How can a small protein grip a surface where greasy side chains lie among charged ones? That is the problem posed by this site on ribosomal protein S18-alanine N-acetyltransferase from Sellimonas. Covering nonpolar groups is generally favorable, but polar groups stripped of water need new partners. Every structure and binding outcome described here is computed rather than measured.

Target sequence: MIVRRAREEDAAYIAELEKEIFSDAWSEEGILESMTKGNAWIYVAHAEENSRLLAYVIFYPVLDEGEIARIACAEKARRQGVSSRILQVLEKESAEKGIWLWHLDVRESNEGARAFYIRHGFVQDGIRKAYYDHPREDAVLMTRKLETLSAVHGKNQQI

Starting minibinder, 65 residues: MPEEEEIKVGDKTIVVYYERNDDDIYTFWAELPNGERQEYTVRASESEMRILLKLFIKYIKRLAR

The predicted pose of the binder on its target:
Amino acid sequence: MIVRRAREEDAAYIAELEKEIFSDAWSEEGILESMTKGNAWIYVAHAEENSRLLAYVIFYPVLDEGEIARIACAEKARRQGVSSRILQVLEKESAEKGIWLWHLDVRESNEGARAFYIRHGFVQDGIRKAYYDHPREDAVLMTRKLETLSAVHGKNQQI
Amino acid sequence: MPEEEEIKVGDKTIVVYYERNDDDIYTFWAELPNGERQEYTVRASESEMRILLKLFIKYIKRLAR
């Protein structure tokens, strides 16, 4: 399994997987725009070089924090630790860039995703009422402190 | 005129501002209760701006606590 930064050629495959998994799928054009503007960090996982896309993450840093806007895994690749390996790569880049806190929003009813995030050190940090549509549903807001950067950030913030 | 979003942190109310300055350039800012100004400027699509603004608001809420 290979985990790497997405290239422009990956945008079409990400968009295909988006349509398969999400009712509010991101378009190929939107994904390409995020890559070219440089706002997002996008990582992809493949079984081997030039193989089918297994998983991806779309992450947006702002200042010393970041949002996991999307993380998804192809059905055939689930329960093989693929998403966990993507999070490990993202954690390394976050530490290198001074990111100490991750955020995400998840449907309240999505017990599997919530359990996955808890296993990866996320905690519930709030609820946003009626955040999702189709169907209308609350979001659970979750955060994860990145241990090394949390200590550095705390020292910088206390002056 | 910048757009505004009021947020509540405990019993405090903080206003987060955002505006589009030129082609897809957005600036977000807020003044914390201690008088410090936080600001973030980015070139983004409108959909990206919504994600980034949401994160900036989370950041302001954390600092204001």

Each design alters the parent sequence, meaning the best binder so far.

## Design 1

Q: The binder's loop residue Ser45 grazes target Glu33 and Lys37, and its helix residue Tyr59 rests on target Leu63 and Glu65. Is predicted binding lower or higher with tyrosine in place of Ser45 and asparagine in place of Tyr59?

A: Much lower. Tyr45 meets target Glu33 and Asn59 adds hydrogen bonds to target Asp64 and Glu65, but the binder loses hydrogen bonds to target Asn39 and contact with target Trp26. Those losses may outweigh the gains.

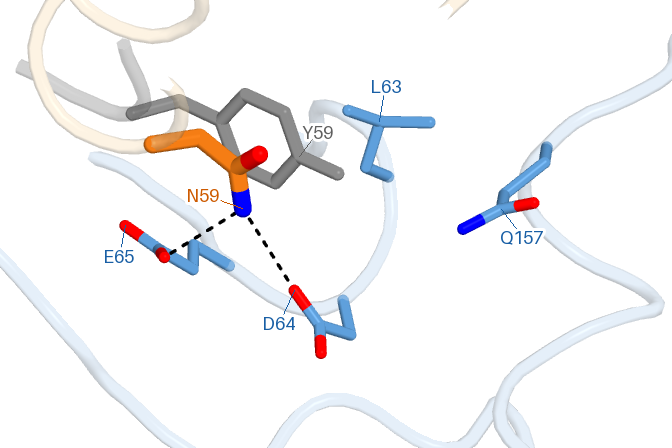
Asparagine (orange) in place of Tyr59 (gray), with target Leu63, Asp64 and Glu65 in blue. Each close-up shows one of several predicted models, with close polar atoms joined by dashes; some don't hold up in repeat predictions, and the text doesn't count them.

## Design 2

Q: Binder Val42, on a strand, brushes target Asn39, while Ile51, on the helix, lies against target Trp26 and Tyr60. Is isoleucine in place of Val42, with leucine in place of Ile51, deleterious to predicted binding?

A: Yes, severely. Leu51 keeps Tyr60 but loses Trp26, and the binder's Leu52 and Leu55 also shed contacts, suggesting a less snugly seated helix.

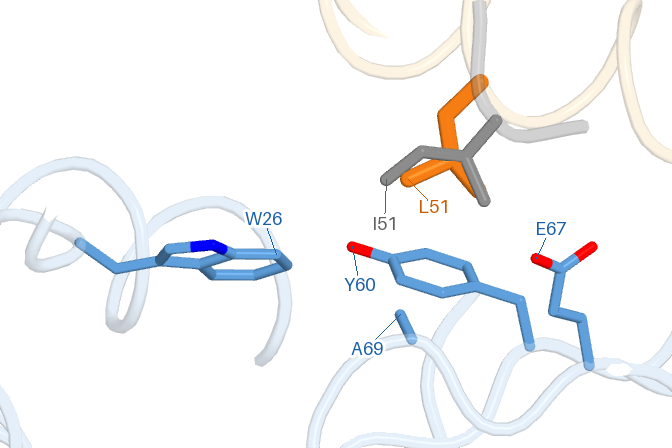
Leucine in place of Ile51, with target Trp26, Tyr60, Glu67 and Ala69.

## Design 3

Q: Leu52 of the binder helix sits on target Tyr60 and Val62. With tryptophan in place of Leu52, how does the binder compare with the parent sequence?

A: It is predicted to bind worse. Trp52 touches target Val62 and Leu63, and binder Glu48 loses hydrogen bonds to target Asn39 and Tyr60. The bulky ring probably disturbs its neighbors.

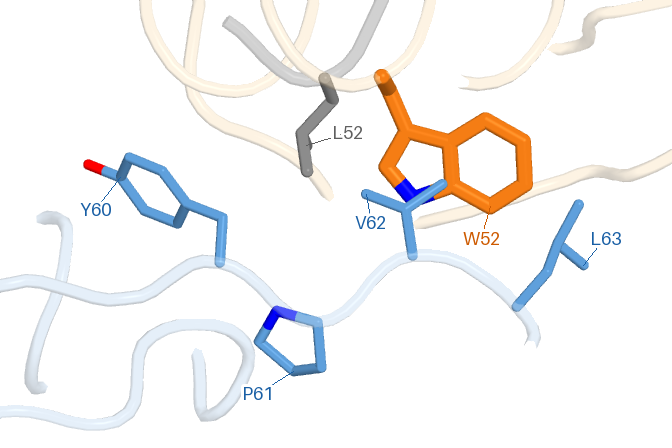
Tryptophan in place of Leu52, with target Tyr60, Val62 and Leu63.

## Design 4

Q: The binder's loop residue Arg43 makes a backbone hydrogen bond to target Asn39. Its helix residue Arg62 forms a salt bridge with target Glu65 and leans on target Trp100. What does leucine in place of both Arg43 and Arg62 do to the interaction?

A: It greatly loosens the modelled interaction. The backbone bond and Trp100 contact survive, making the lost salt bridge a likely cause, though neither change is tested alone.

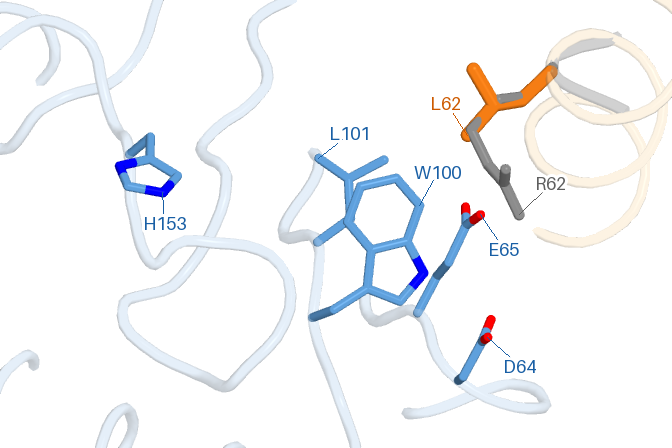
Leucine in place of Arg62, with target Asp64, Glu65 and Trp100.

## Design 5

Q: Ala44 in the binder loop skims target Lys37 and Asn39. Lys54 in the helix forms salt bridges with target Glu67 and Asp105 and a hydrogen bond with target Tyr131. Is aspartate in place of Ala44, with histidine in place of Lys54, an upgrade or a downgrade?

A: A large predicted downgrade. Asp44 touches target Gly38, but His54 finds no lasting partner. Shorter and mostly uncharged, histidine probably cannot serve the acidic pair as lysine does.

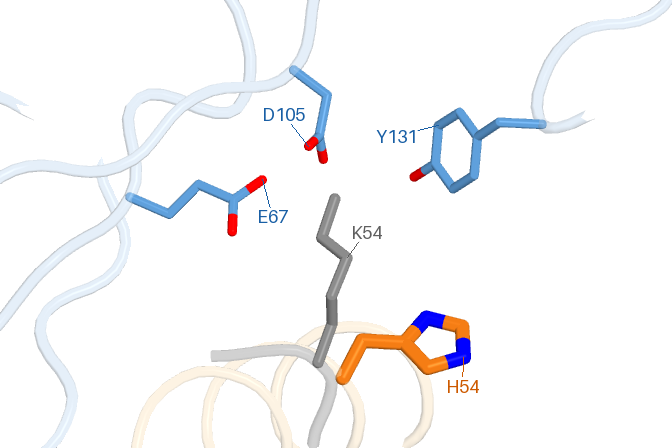
Histidine in place of Lys54, with target Glu67, Asp105 and Tyr131.

## Design 6

Q: The binder's strand residue Tyr40 covers target Val62 and Leu63, and its Tyr59 contacts target Leu63 and Glu65. Is the interaction likely to be reinforced by aspartate in place of Tyr40 and asparagine in place of Tyr59?

A: No, it is predicted to be badly undermined. Asn59 again hydrogen-bonds to target Asp64 and Glu65, but Asp40 hardly reaches Val62. Removing an aromatic cover from nonpolar residues plausibly contributes.

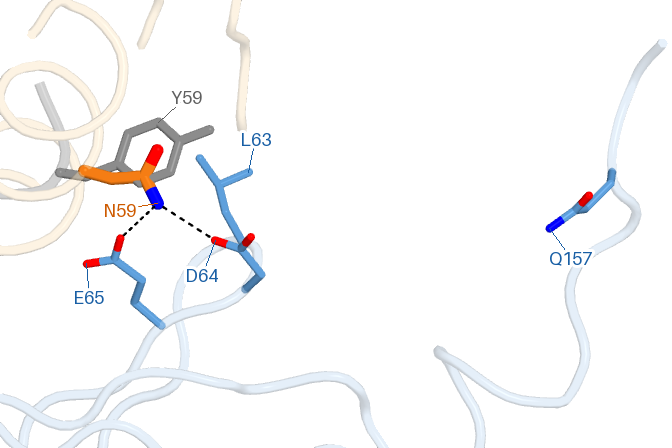
Asparagine in place of Tyr59, with target Leu63, Asp64 and Glu65.

## Design 7

Q: Binder Ile51 spans target Trp26 and Tyr60. Is predicted binding lower or higher with only leucine in place of Ile51?

A: Lower. The Trp26 contact disappears again. Since these side chains are isomers, shape is the likely explanation: isoleucine branches nearer the backbone and seems to fit both rings better.

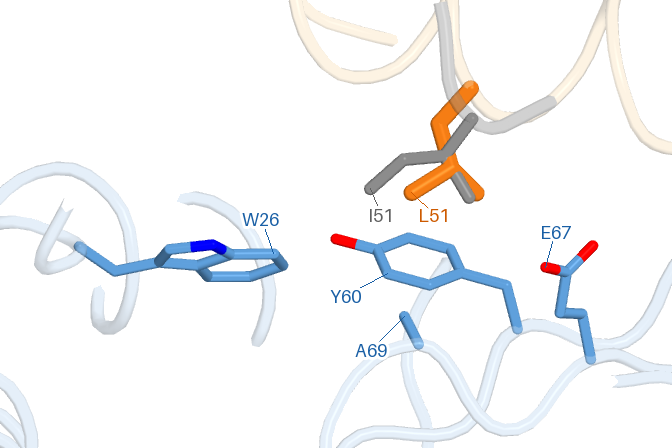
Leucine in place of Ile51, with target Trp26, Tyr60, Glu67 and Ala69.

## Design 8

Q: Binder Arg43 bonds through its backbone to target Asn39, and Leu52 contacts target Tyr60 and Val62. Is glutamate in place of Arg43, with phenylalanine in place of Leu52, deleterious to binding?

A: Yes, it is computed to be deleterious. Those contacts persist and Phe52 also reaches Asn39, so the contacts do not explain the decline.

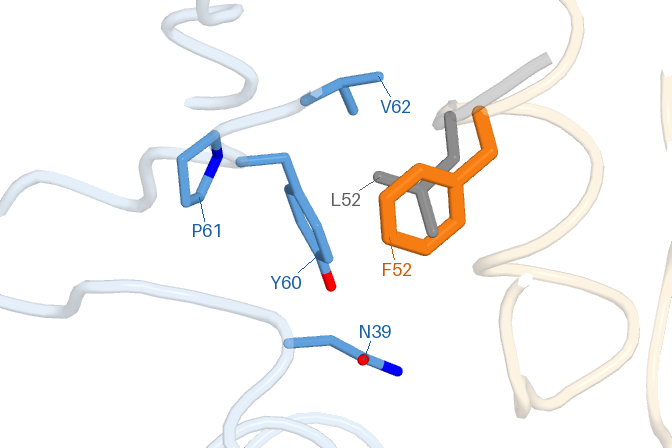
Phenylalanine in place of Leu52, with target Asn39, Tyr60 and Val62.

## Design 9

Q: Leu55 of the binder helix nestles against target Val62, Gly66, Glu67 and His103. With valine in place of Leu55, how does the binder compare with the parent sequence?

A: It is predicted to bind better and becomes the parent sequence. Val55 trades His103 for target Glu65. Binder Arg62 gains a salt bridge to target Asp64, although binder Lys58 nears the target's like-charged Arg128. A smaller side chain may let the helix settle more comfortably.

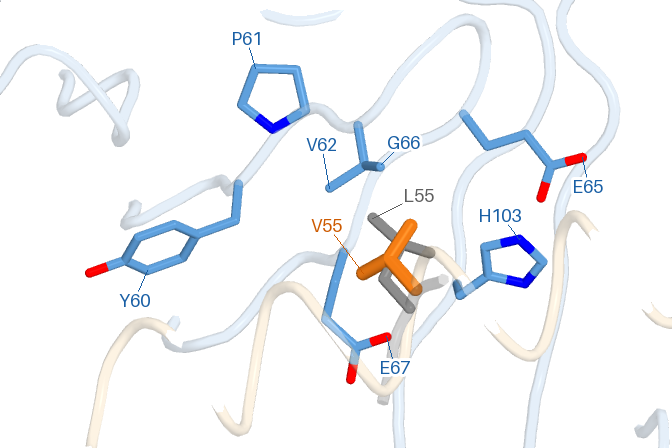
Valine in place of Leu55, with target Val62, Glu65, Gly66, Glu67 and His103.

## Design 10

Q: Binder Arg43, bonded to target Asn39, sits near the target's positive Lys37, while Ser47 on the binder helix has no stable contact. What do asparagine in place of Arg43 and lysine in place of Ser47 do to the interaction?

A: They tighten the modelled interaction, and both are carried forward. Asn43 keeps the backbone bond and hydrogen-bonds to Lys37, while Lys47 lies against target Trp26. Relieved repulsion, added packing or both could be responsible.

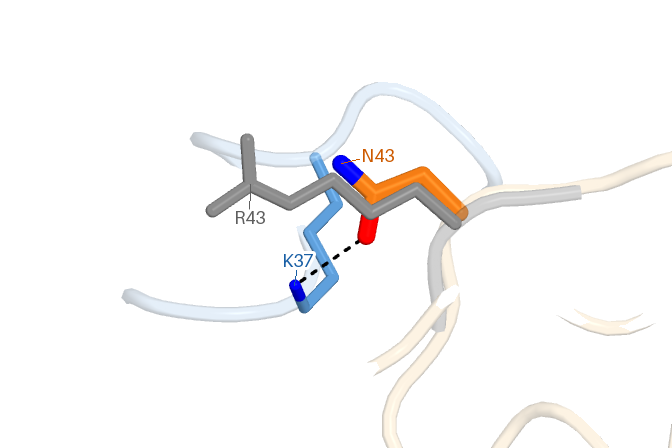
Asparagine in place of Arg43, with target Lys37.

## Design 11

Q: Binder Val42 only grazes target Asn39. Is alanine in place of Val42 an upgrade or a downgrade?

A: Neither; the prediction is a sideways move, and valine stays. Ala42 makes the same faint contact, suggesting that this side chain contributes little to the interface.

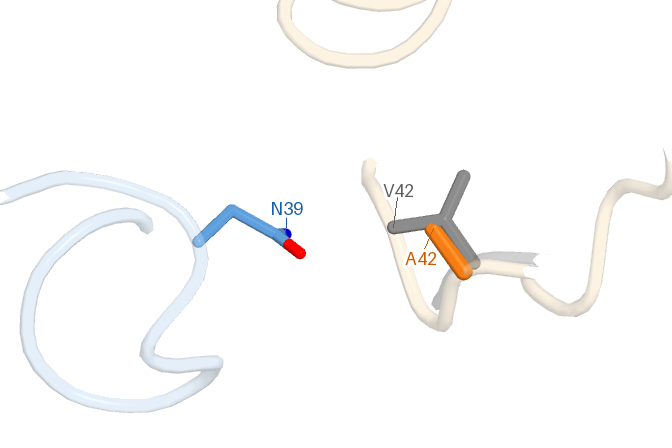
Alanine in place of Val42, with target Asn39.

## Design 12

Q: Binder Leu52 now touches target Asn39, Tyr60 and Val62, while Arg62 pairs with target Asp64 and Glu65 and rests on Trp100. Is the interaction likely to be reinforced by lysine in place of Leu52 and methionine in place of Arg62?

A: No, it is expected to be greatly undermined. Met62 contacts target Trp100 and Leu101 but forms no salt bridges. Lys52 bonds to the backbone of target Gly38, while binder Asn43 and Glu48 lose hydrogen bonds. Removing a paired charge and putting one on a nonpolar patch may both be costly.

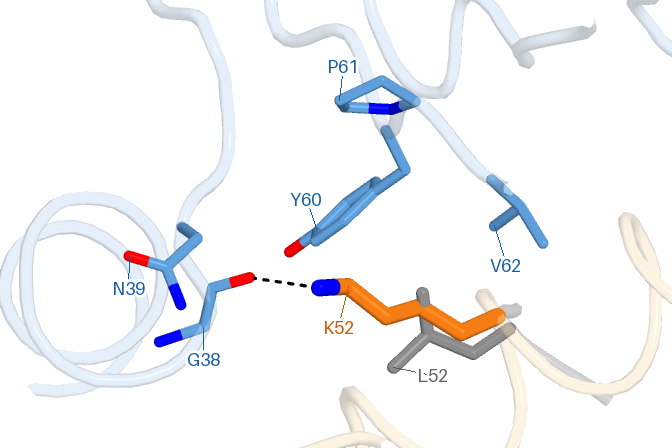
Lysine in place of Leu52, with target Gly38, Asn39, Tyr60 and Val62.

## Design 13

Q: The binder's strand residue Asp24 forms a salt bridge with target Lys37 but lies near the target's negative Glu33. Is predicted binding lower or higher with serine in place of Asp24?

A: Neither; it is essentially the same, and the parent sequence stands. Ser24 hydrogen-bonds to Lys37. Losing both an attraction and a repulsion may roughly balance out.

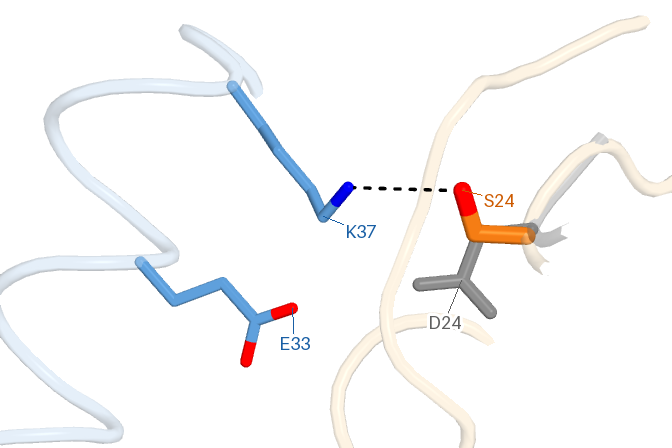
Serine in place of Asp24, with target Glu33 and Lys37.

## Design 14

Q: Binder Asp24 still faces target Glu33 and Lys37, and Leu52 meets target Asn39, Tyr60 and Val62. Is glycine in place of Asp24, with methionine in place of Leu52, deleterious to binding?

A: No; it is predicted to be advantageous, and both changes join the parent sequence. Gly24 has no persistent contact, Met52 keeps leucine's partners, and binder Ile51 gains target Ala69. Flexible methionine may ease the helix into place, though glycine's share cannot be separated.

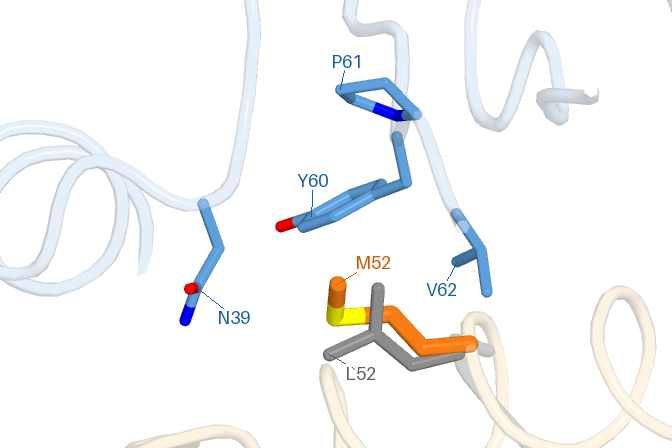
Methionine in place of Leu52, with target Asn39, Tyr60 and Val62.

## Design 15

Q: On the binder helix, Glu48 hydrogen-bonds to target Ser34, Asn39 and Tyr60, and Lys58 touches target His103 near Arg128. With threonine in place of Glu48 and glutamine in place of Lys58, how does the binder compare with the parent sequence?

A: It is predicted to bind worse. Gln58 retains His103, but Thr48 merely rests on Tyr60, and binder Asn43 loses its bond to target Lys37. Threonine is probably too short to sustain glutamate's network.

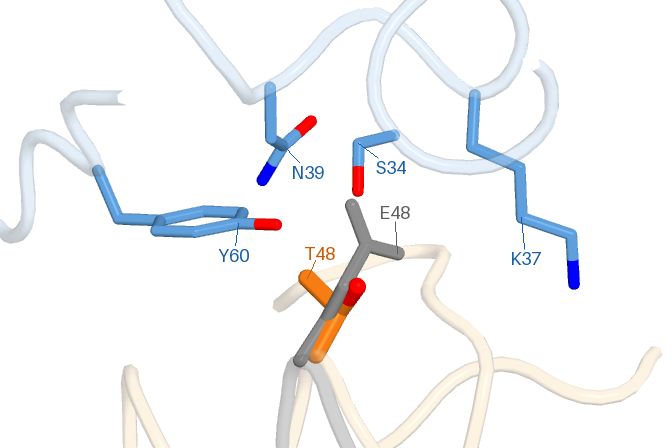
Threonine in place of Glu48, with target Ser34, Lys37, Asn39 and Tyr60.

## Design 16

Q: Binder Ser45 lightly brushes target Glu33 and Lys37. What does asparagine in place of Ser45 do to the interaction?

A: Nothing notable; the modelled interaction holds, and serine stays. Asn45 hydrogen-bonds to Glu33, but binder Glu48 loses its bond to target Tyr60, perhaps cancelling the gain.

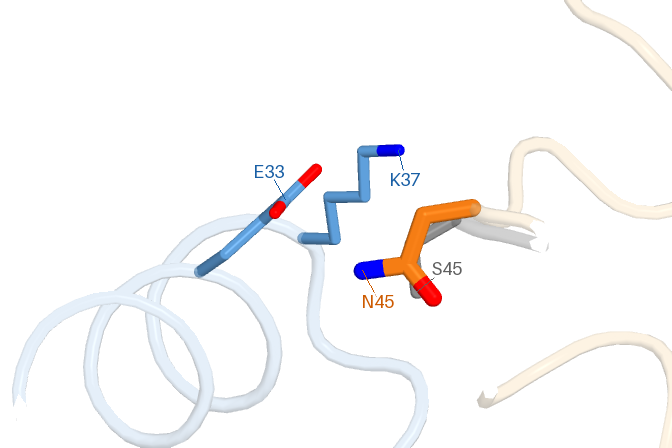
Asparagine in place of Ser45, with target Glu33 and Lys37.

## Design 17

Q: Binder Tyr59 lies across target Leu63 and Glu65. Is lysine in place of Tyr59 an upgrade or a downgrade?

A: Neither; it is a computed sideways move and is not kept. Lys59 preserves both contacts and pairs with target Asp64, which binder Arg62 relinquishes, while binder Lys58 pairs with target Asp105. The salt bridges appear reshuffled for little net benefit.

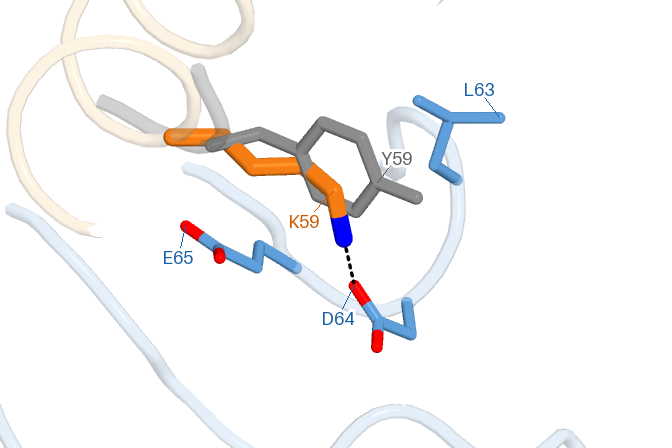
Lysine in place of Tyr59, with target Leu63, Asp64 and Glu65.

## What the target asks of a binder

Design 14 is the best overall, with a confidently modelled interface and far better predicted binding than the start. It carries glycine in place of Asp24, asparagine in place of Arg43, lysine in place of Ser47, methionine in place of Leu52 and valine in place of Leu55.

Final sequence: MPEEEEIKVGDKTIVVYYERNDDGIYTFWAELPNGERQEYTVNASEKEMRIMLKVFIKYIKRLAR

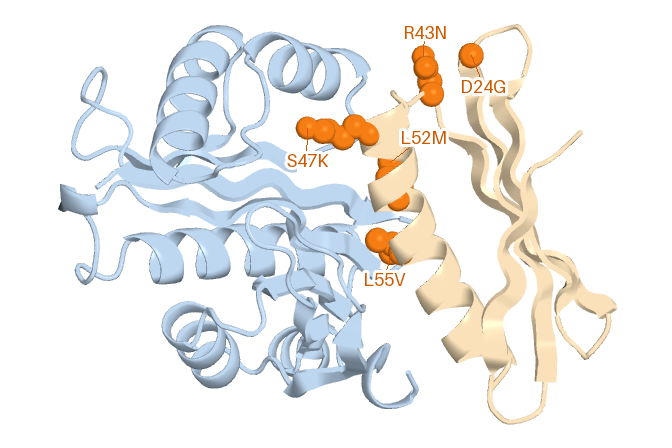
The final complex, with the target pale blue, the binder pale orange and side chains that differ from the start as orange spheres.

The predictions favor a binder helix with a closely fitted nonpolar center: Ile51 against target Trp26 and Tyr60, and flexible Met52 and compact Val55 around target Val62. The binder's aromatic Tyr40 and Phe56 cover target Leu63.

Around that center, they favor matched polar groups, though the evidence comes from paired changes. Binder Glu48 bonds to target Ser34, Asn39 and Tyr60, and neutral Asn43 to target Lys37. Long, positive side chains complete the rim: Lys54 for target Glu67 and Asp105, Arg62 for target Asp64 and Glu65, and Lys47 alongside target Trp26.

The predictions tolerate alanine at binder position 42, serine at 24, asparagine at 45 and lysine at 59. They argue against leucine at 51 and tryptophan at 52 and, less directly, against phenylalanine or lysine at 52, aspartate at 40, asparagine at 59, shortening Glu48 or removing the charge at 54 or 62.